# Changing a minibinder against a bacterial DUF4375 domain-containing protein

Our target, a DUF4375 domain-containing protein: MGFMRDIEILWDDLLEAFENPETALAYFLDRETGDIFAVPSDFDDDDFWREMEESEDRFLRIPGFDYDQERLLLHEFIRGLDNASLKGMLLRSFEGKKPYGRLDEILSFYPEEFDRYMAMKEELISDRARRWLEENDLFGAEEEDF

Our starting binder, 75 residues long: PLSEEDREMIRFVRSEAEAFLREEGASDFELHFARLNGPSGRVFPLLKRRGRNSSISIREVALAIIPILRRFRRR

Modelled complex:
């Protein structure tokens, strides 16, 4: 049975966690309070990580926006590009390679396409966060109103 | 009950972190010390957001607190 949660989760904090590139920090949700906190991924305390694993009922690990997610978004963005010059540049620059900071540099010269990329990223992250809340029976999360 | 090391860690981290929070105007965050599962469990500093008056992110706060904890552990 899905048990209704009366925990208040701040939407902006949840989105921050889902935007995490997974390089330095691990984000957790305390299911008992709705609080979100971060811990270094390289925290060299085996007992801590064991205790967190044993406390999965309470401290849920929040999946970030790692390299695989970024690569998927980038390929979808390139496939939908109308600007043939930019599309060709990105295909040559990122084919078979890990995306790095050069994407921001390149897109800085194409502000409309940069806006579209950021909008696609925001929509993907928001959809993942909403799905994650549903999958974990975390109803009552507070979304920012528009 | 808290060990002497836990008490020293709490005092050190609280003192340094309160200065950071005061300087950054981050009254939105509360510093807690939690024992995760187990009787021998370690006490960890957790920063919990209670408000939205500042633009400081969880990432910024975590990155500020981690060096404080590492300095204590090197003692």
């Amino acid at each position: 049975m899905g048990f209704m949660r009366d925990i208040e989760i701040l939407w902006d904090d949840l989105l921050e966690a889902f935007e995490n590139p997974e390089t330095a920090l691990a984000y957790f949700l305390d299911r008992e309070t709705g609080d979100i906190f971060a811990v270094p991924s390289d925290f060299d305390d085996d007992d801590f990580w064991r205790e967190m694993e044993e406390s999965e009922d309470r401290f849920l690990r929040i999946p970030g926006f790692d390299y695989d997610q970024e690569r998927l978004l980038l390929h979808e963005f390139i496939r939908g590009l109308d600007n043939a010059s930019l599309k060709g540049m990105l295909l040559r620059s990122f084919e078979g390679k890990k995306p790095y900071g050069r994407l921001d540099e390149i897109l800085s010269f194409y502000p409309e396409e940069f806006d579209r990329y950021m909008a696609m990223k925001e929509e993907l992250i928001s959809d993942r966060a909403r799905r994650w809340l549903e999958e974990n029976d975390l109803f009552g999360a507070e979304e920012e109103d528009f | 009950p808290l060990s002497e090391e836990d008490r020293e860690m709490i005092r050190f981290v609280r003192s340094e972190a309160e200065a950071f929070l005061r300087e950054e105007g981050a009254s939105d965050f509360e510093l807690h010390f939690a024992r995760l599962n187990g009787p021998s469990g370690r006490v960890f500093p957790l920063l919990k957001r209670r408000g939205r008056n500042s633009s400081i992110s969880i990432r910024e706060v975590a990155l500020a607190i981690i060096p404080i904890l590492r300095r204590f552990r090197r003692r």

The site is acidic, with hydrophobic patches among the charges. The binder's L36 and F44 meet the target around F48, its I58 lies against target Y27, I36 and F37, and its basic side chains pair with target aspartates. Every structure and outcome here is computed, with effects on binding judged from models of the complex rather than measured.

## L36Y

We begin with L36Y, which ranks about level with the starting design. The binder's loop leucine touches target F48, M52 and F59, while tyrosine keeps only F59. The lost contacts carry no clear penalty, but with no gain either, leucine stays.

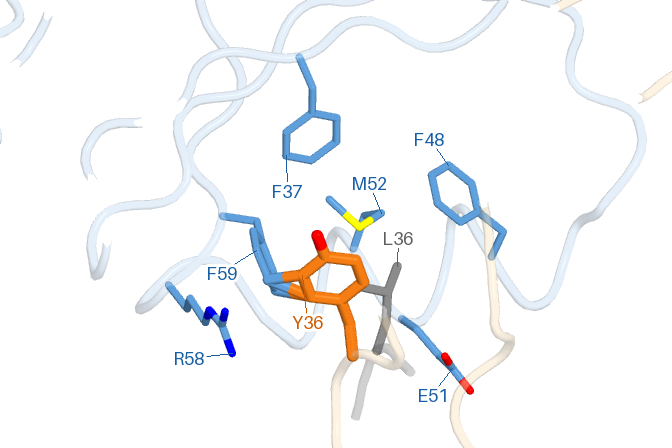
L36Y near target F48, M52 and F59, with the old side chain gray, the new one orange and target residues blue. In every panel, a dashed line is a polar contact in that particular model; the text counts only contacts that most of the models share.

## F44M, R52V and S57V

This mutant combines F44M, R52V and S57V, and it ranks lower. Originally, binder F44 rests against target F43 and F48, R52 pairs with target D12 and E144, and S57 grazes target E16. The mutant cannot be placed reliably. Losing an aromatic ring or a positive charge could explain that, but we cannot separate the changes.

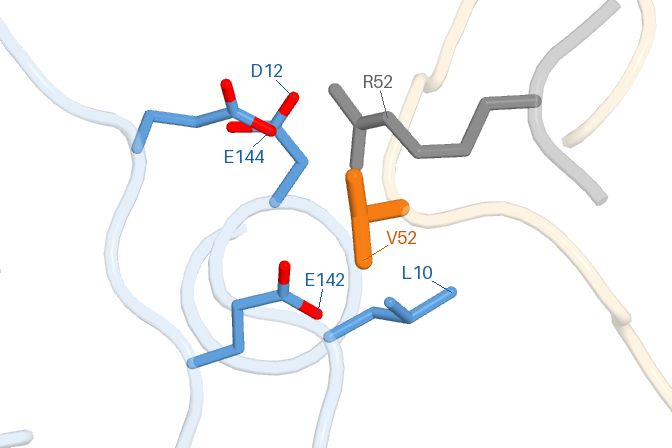
R52V, laid onto the earlier design's pose, with target L10, D12, E142 and E144.

## L36Y, F44Y and S57F

Together, L36Y, F44Y and S57F are predicted to bind more weakly. The binding arrangement becomes uncertain, so we cannot describe new contacts. L36Y was harmless alone, which points toward the other changes or their combination. One possibility is that phenylalanine is too bulky for the binder's loop beside target E16.

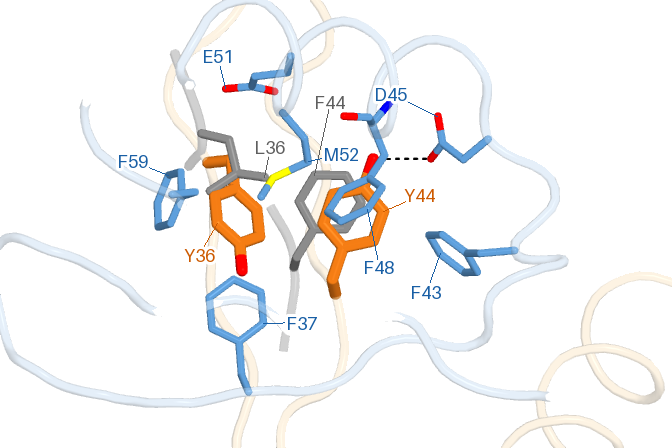
L36Y and F44Y near target F43, F48, M52 and F59.

## R49L

With R49L, the ranking is essentially unchanged. This arginine, on the binder's second strand, touches target L10 and forms a salt bridge with D13; leucine makes no lasting contact. Meanwhile, binder S40 gains hydrogen bonding to target E51, and binder L46 reaches target F48, perhaps compensating. We keep arginine.

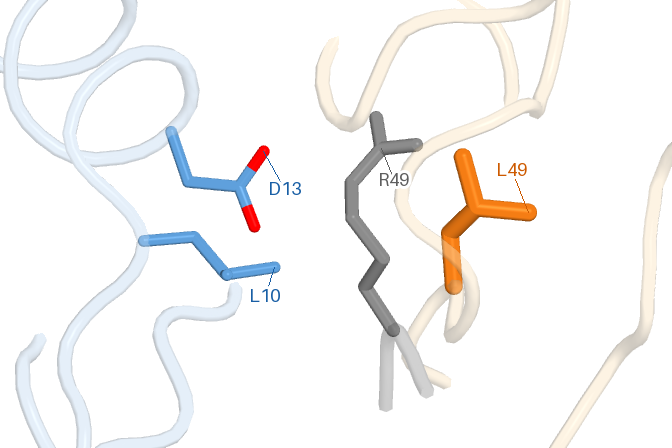
R49L beside target L10 and D13.

## H32V

H32V is predicted to bind more tightly and becomes the current lead. Neither side chain at this position on the binder's first strand keeps contact with the target. Elsewhere, binder K48 gains a salt bridge to target D30, and binder R52 meets target L10. Valine favors strands, so it may steady the fold and help indirectly.

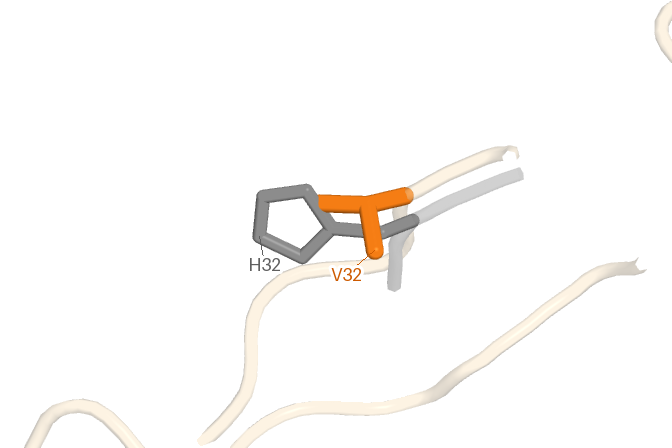
H32V, with no target residue close enough to draw.

## K48R

Next comes K48R, which ranks higher, and we carry it forward. On the binder's second strand, lysine pairs with target D30 and D35 but sits near the positively charged target R58. Arginine keeps the D35 bridge and, in this model, loses both the D30 pairing and the close approach to R58. Less repulsion, or a better fit of arginine's broad charged group to D35, may explain the gain.

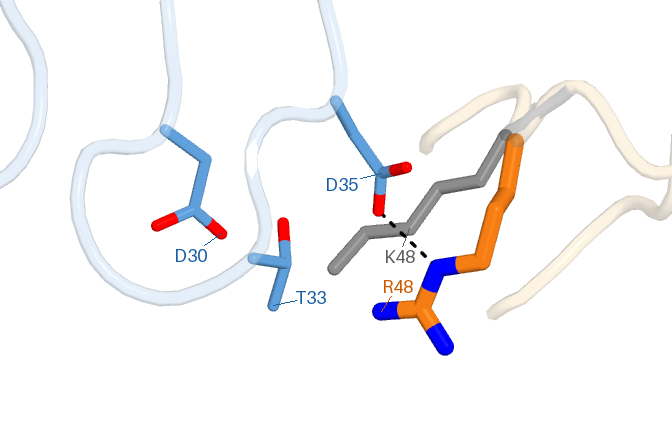
K48R with target D30, T33 and D35.

## F44V

F44V is predicted to destabilize the complex. Phenylalanine reaches from the binder's second strand to target F43 and F48, whereas valine touches only F48. Nearby, binder L36 and N37 lose their hydrogen bonds to target S55 and E54. Valine is probably too short to fill this aromatic patch.

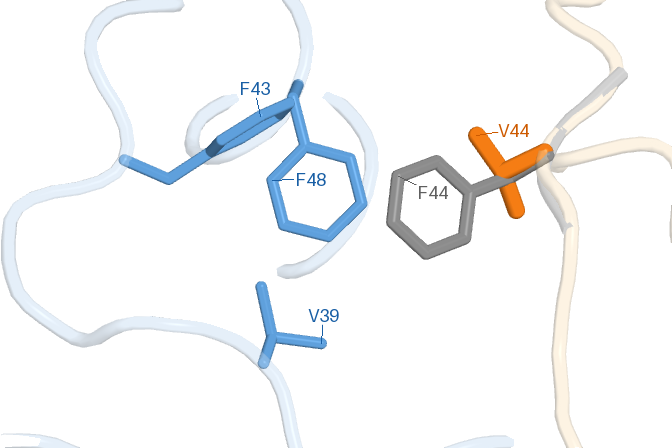
F44V with target V39, F43 and F48.

## G41Q, F44Y and S55D

Making G41Q, F44Y and S55D together gives tighter predicted binding, and all three enter the current lead. Binder Y44 keeps the contact with target F48 and gives up F43, but now hydrogen-bonds to the F48 backbone and to target E51. Neither Q41 nor D55, both in binder loops, holds a steady contact.

Tyrosine's hydroxyl is an appealing explanation, since it suits a hydrophobic patch with a polar rim. Still, F44Y is not tested alone, and it also appeared in a mutant that ranked lower.

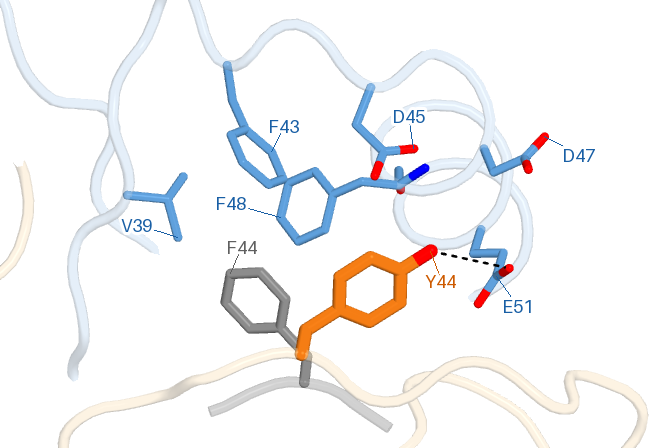
F44Y with target F43, F48, E51 and their neighbors.

## R49Y

R49Y ranks far below the current lead. Tyrosine gives up the salt bridge to target D13 and only brushes target L10. Binder R52 also loses its bridge to target D12, and binder L36 and N37 lose hydrogen bonds. Recall that leucine was tolerated here in the starting design, so charge loss alone is an incomplete explanation. The bulky ring may shift the interface, or this lead may depend more on the arginine.

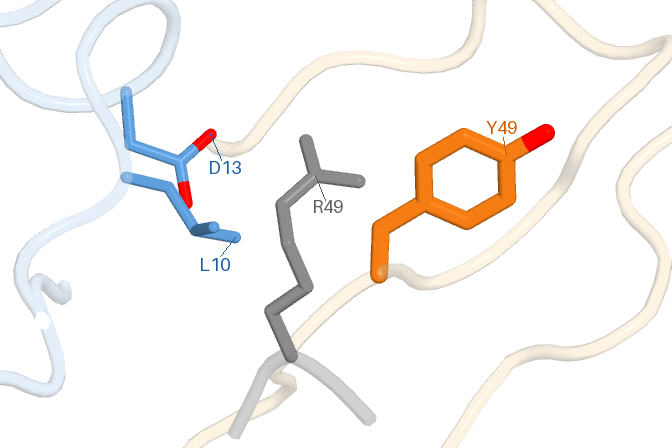
R49Y beside target L10 and D13.

## R42L

For R42L, predicted binding is much weaker. The binder's loop arginine forms salt bridges with target D45 and D47. Leucine lies against target F48 and E51 instead, and binder Y44 loses its hydrogen bond to the F48 backbone. The new nonpolar contact apparently cannot replace a positive charge beside these aspartates.

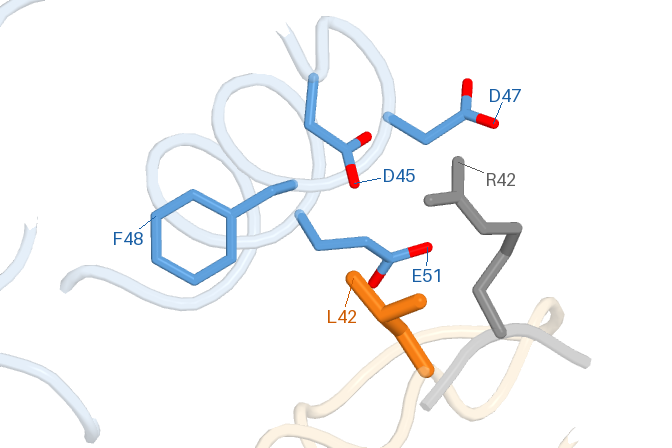
R42L with target D45, D47, F48 and E51.

## L36F, R52K and I58L

The combination of L36F, R52K and I58L is predicted to destabilize the complex substantially. Binder F36 keeps the hydrophobic partners but loses target E51 and the backbone hydrogen bond to target S55. K52 lacks arginine's salt bridge to target D12. L58, on the binder's third helix, gains side-chain contact with target E16 but loses F37. Each change preserves chemical class while altering shape or reach, and any could contribute.

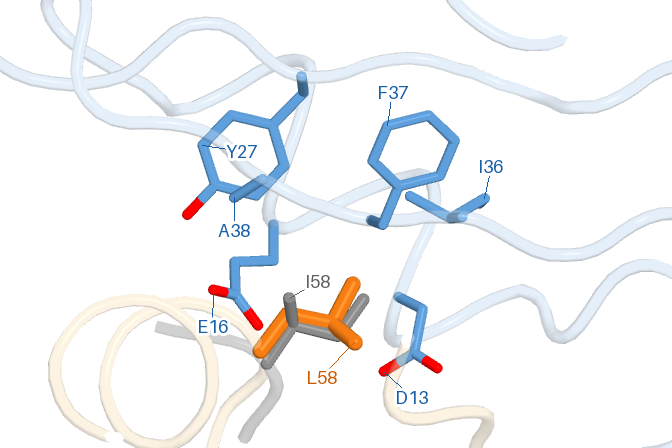
I58L with target D13, E16, Y27, I36 and F37.

## I58S

On its own, I58S ranks much lower. The binder's isoleucine nestles among target D13, Y27, I36 and F37, with its backbone hydrogen-bonded to target E16. With serine, no dependable binding arrangement emerges. A small polar side chain presumably leaves this largely hydrophobic pocket unfilled, suggesting that I58 is an anchor.

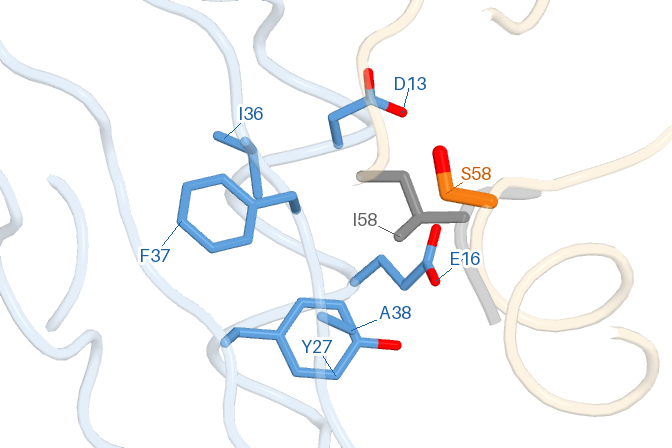
I58S, laid onto the earlier design's pose, with target Y27, I36, F37 and their neighbors.

## N37I and R59Y

Pairing N37I with R59Y makes predicted binding far weaker. In the current lead, binder N37 hydrogen-bonds to target E54, while binder R59 touches target L25 and makes a backbone hydrogen bond with E16. The mutant's placement is uncertain. Isoleucine's side chain cannot hydrogen-bond, and tyrosine removes a positive charge near an acidic surface; either might matter.

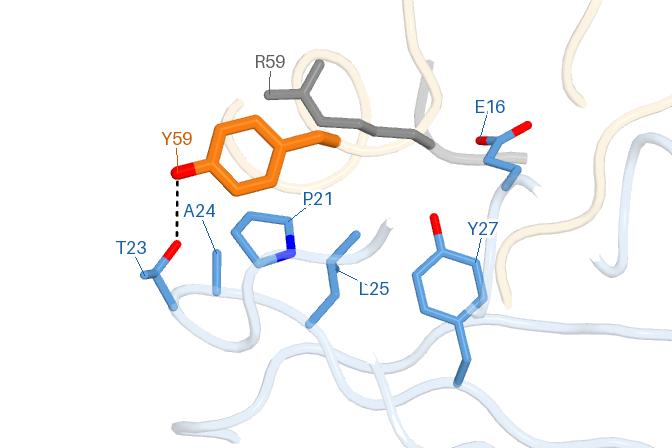
R59Y with target E16, L25, Y27 and their neighbors.

## R48K and A62Y

R48K with A62Y falls well down the ranking. Beforehand, binder R48 pairs with target D35, and A62, on the third helix, sits against target L25. Afterward, the model cannot settle on a trustworthy complex. Earlier leads accommodated lysine at 48, so crowding by tyrosine is the likelier cause, though that remains an inference.

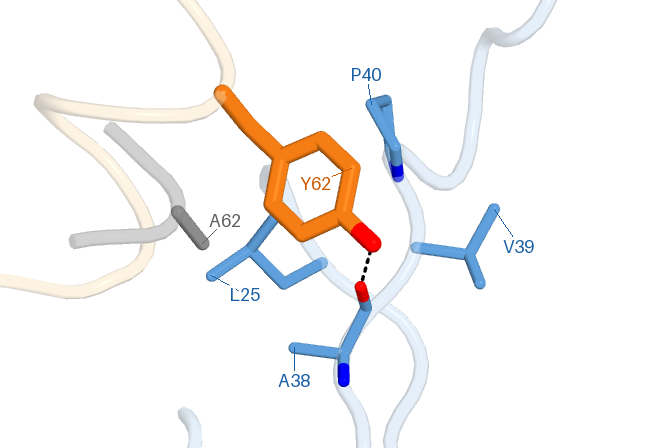
A62Y with target L25, A38, V39 and P40.

## L36I and L69V

L36I and L69V together are predicted to stabilize the complex greatly, giving us a new current lead. Binder I36 touches target F48, E51, M52 and F59, just as leucine does, but lacks the backbone hydrogen bond to target S55. Position 69, on the binder's third helix, has no steady contact before or after.

Elsewhere, binder N37 gains contact with target E51 and binder R50 forms a salt bridge with target D35, although binder R48 now approaches target R58. The binder may be seated slightly differently, but the contacts do not fully explain so large a gain or assign it to either change.

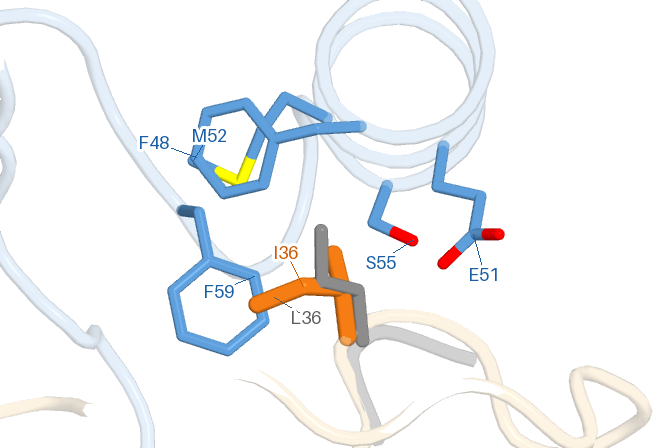
L36I with target F48, E51, M52, S55 and F59.

## Y44F, R49M and R73I

The mutant carrying Y44F, R49M and R73I is predicted to bind much more weakly. It removes the binder hydroxyl beside the backbone of target F48, the charge paired with target D13, and the third-helix arginine that grips target F43, D44 and D45. Its position on the target is unresolved. Shedding these polar groups together is plausibly costly, but none is singled out.

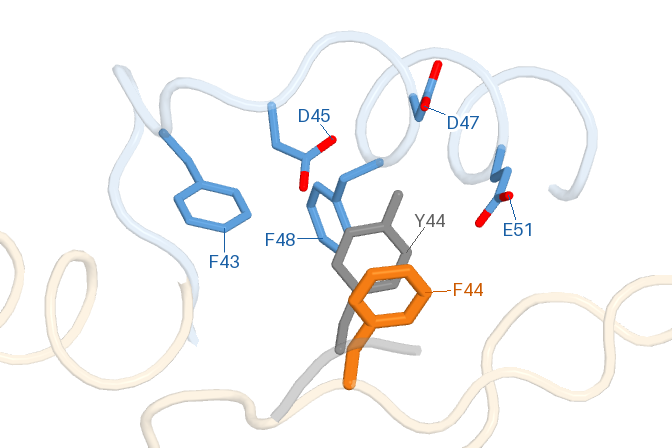
Y44F with target F43, D45, D47, F48 and E51.

## What this target wants from a binder

The best design overall carries H32V, L36I, G41Q, F44Y, K48R, S55D and L69V. It ranks far above the start, and its interface is predicted with confidence.

Its sequence: PLSEEDREMIRFVRSEAEAFLREEGASDFELVFARINGPSQRVYPLLRRRGRNSDISIREVALAIIPIVRRFRRR

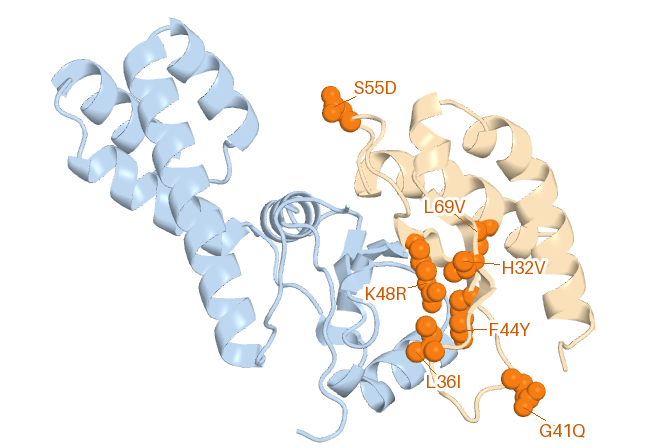
The whole final complex, with the target pale blue, the binder pale orange and side chains that differ from the start as orange spheres.

The predictions favor hydrophobic anchors at two patches. Binder I58 fills the pocket at target Y27, I36 and F37. Around target F48, they favor an aliphatic residue at binder position 36 and an aromatic one at 44, with isoleucine and tyrosine in the best design, though each arrived alongside other changes.

Around these anchors, the models favor positive charge: binder R42 for target D45 and D47, and binder R48 for target D35. Binder R49, R50, R52, R70 and R73 also pair with aspartates, with less evidence that each is needed. Away from the interface, valine is favored at binder position 32.

The predictions argue against shrinking the binder's side chains at 44 or 58, replacing R42 with leucine, or putting tyrosine at 49. More tentatively, they favor keeping position 62 small and preserving N37 and R59.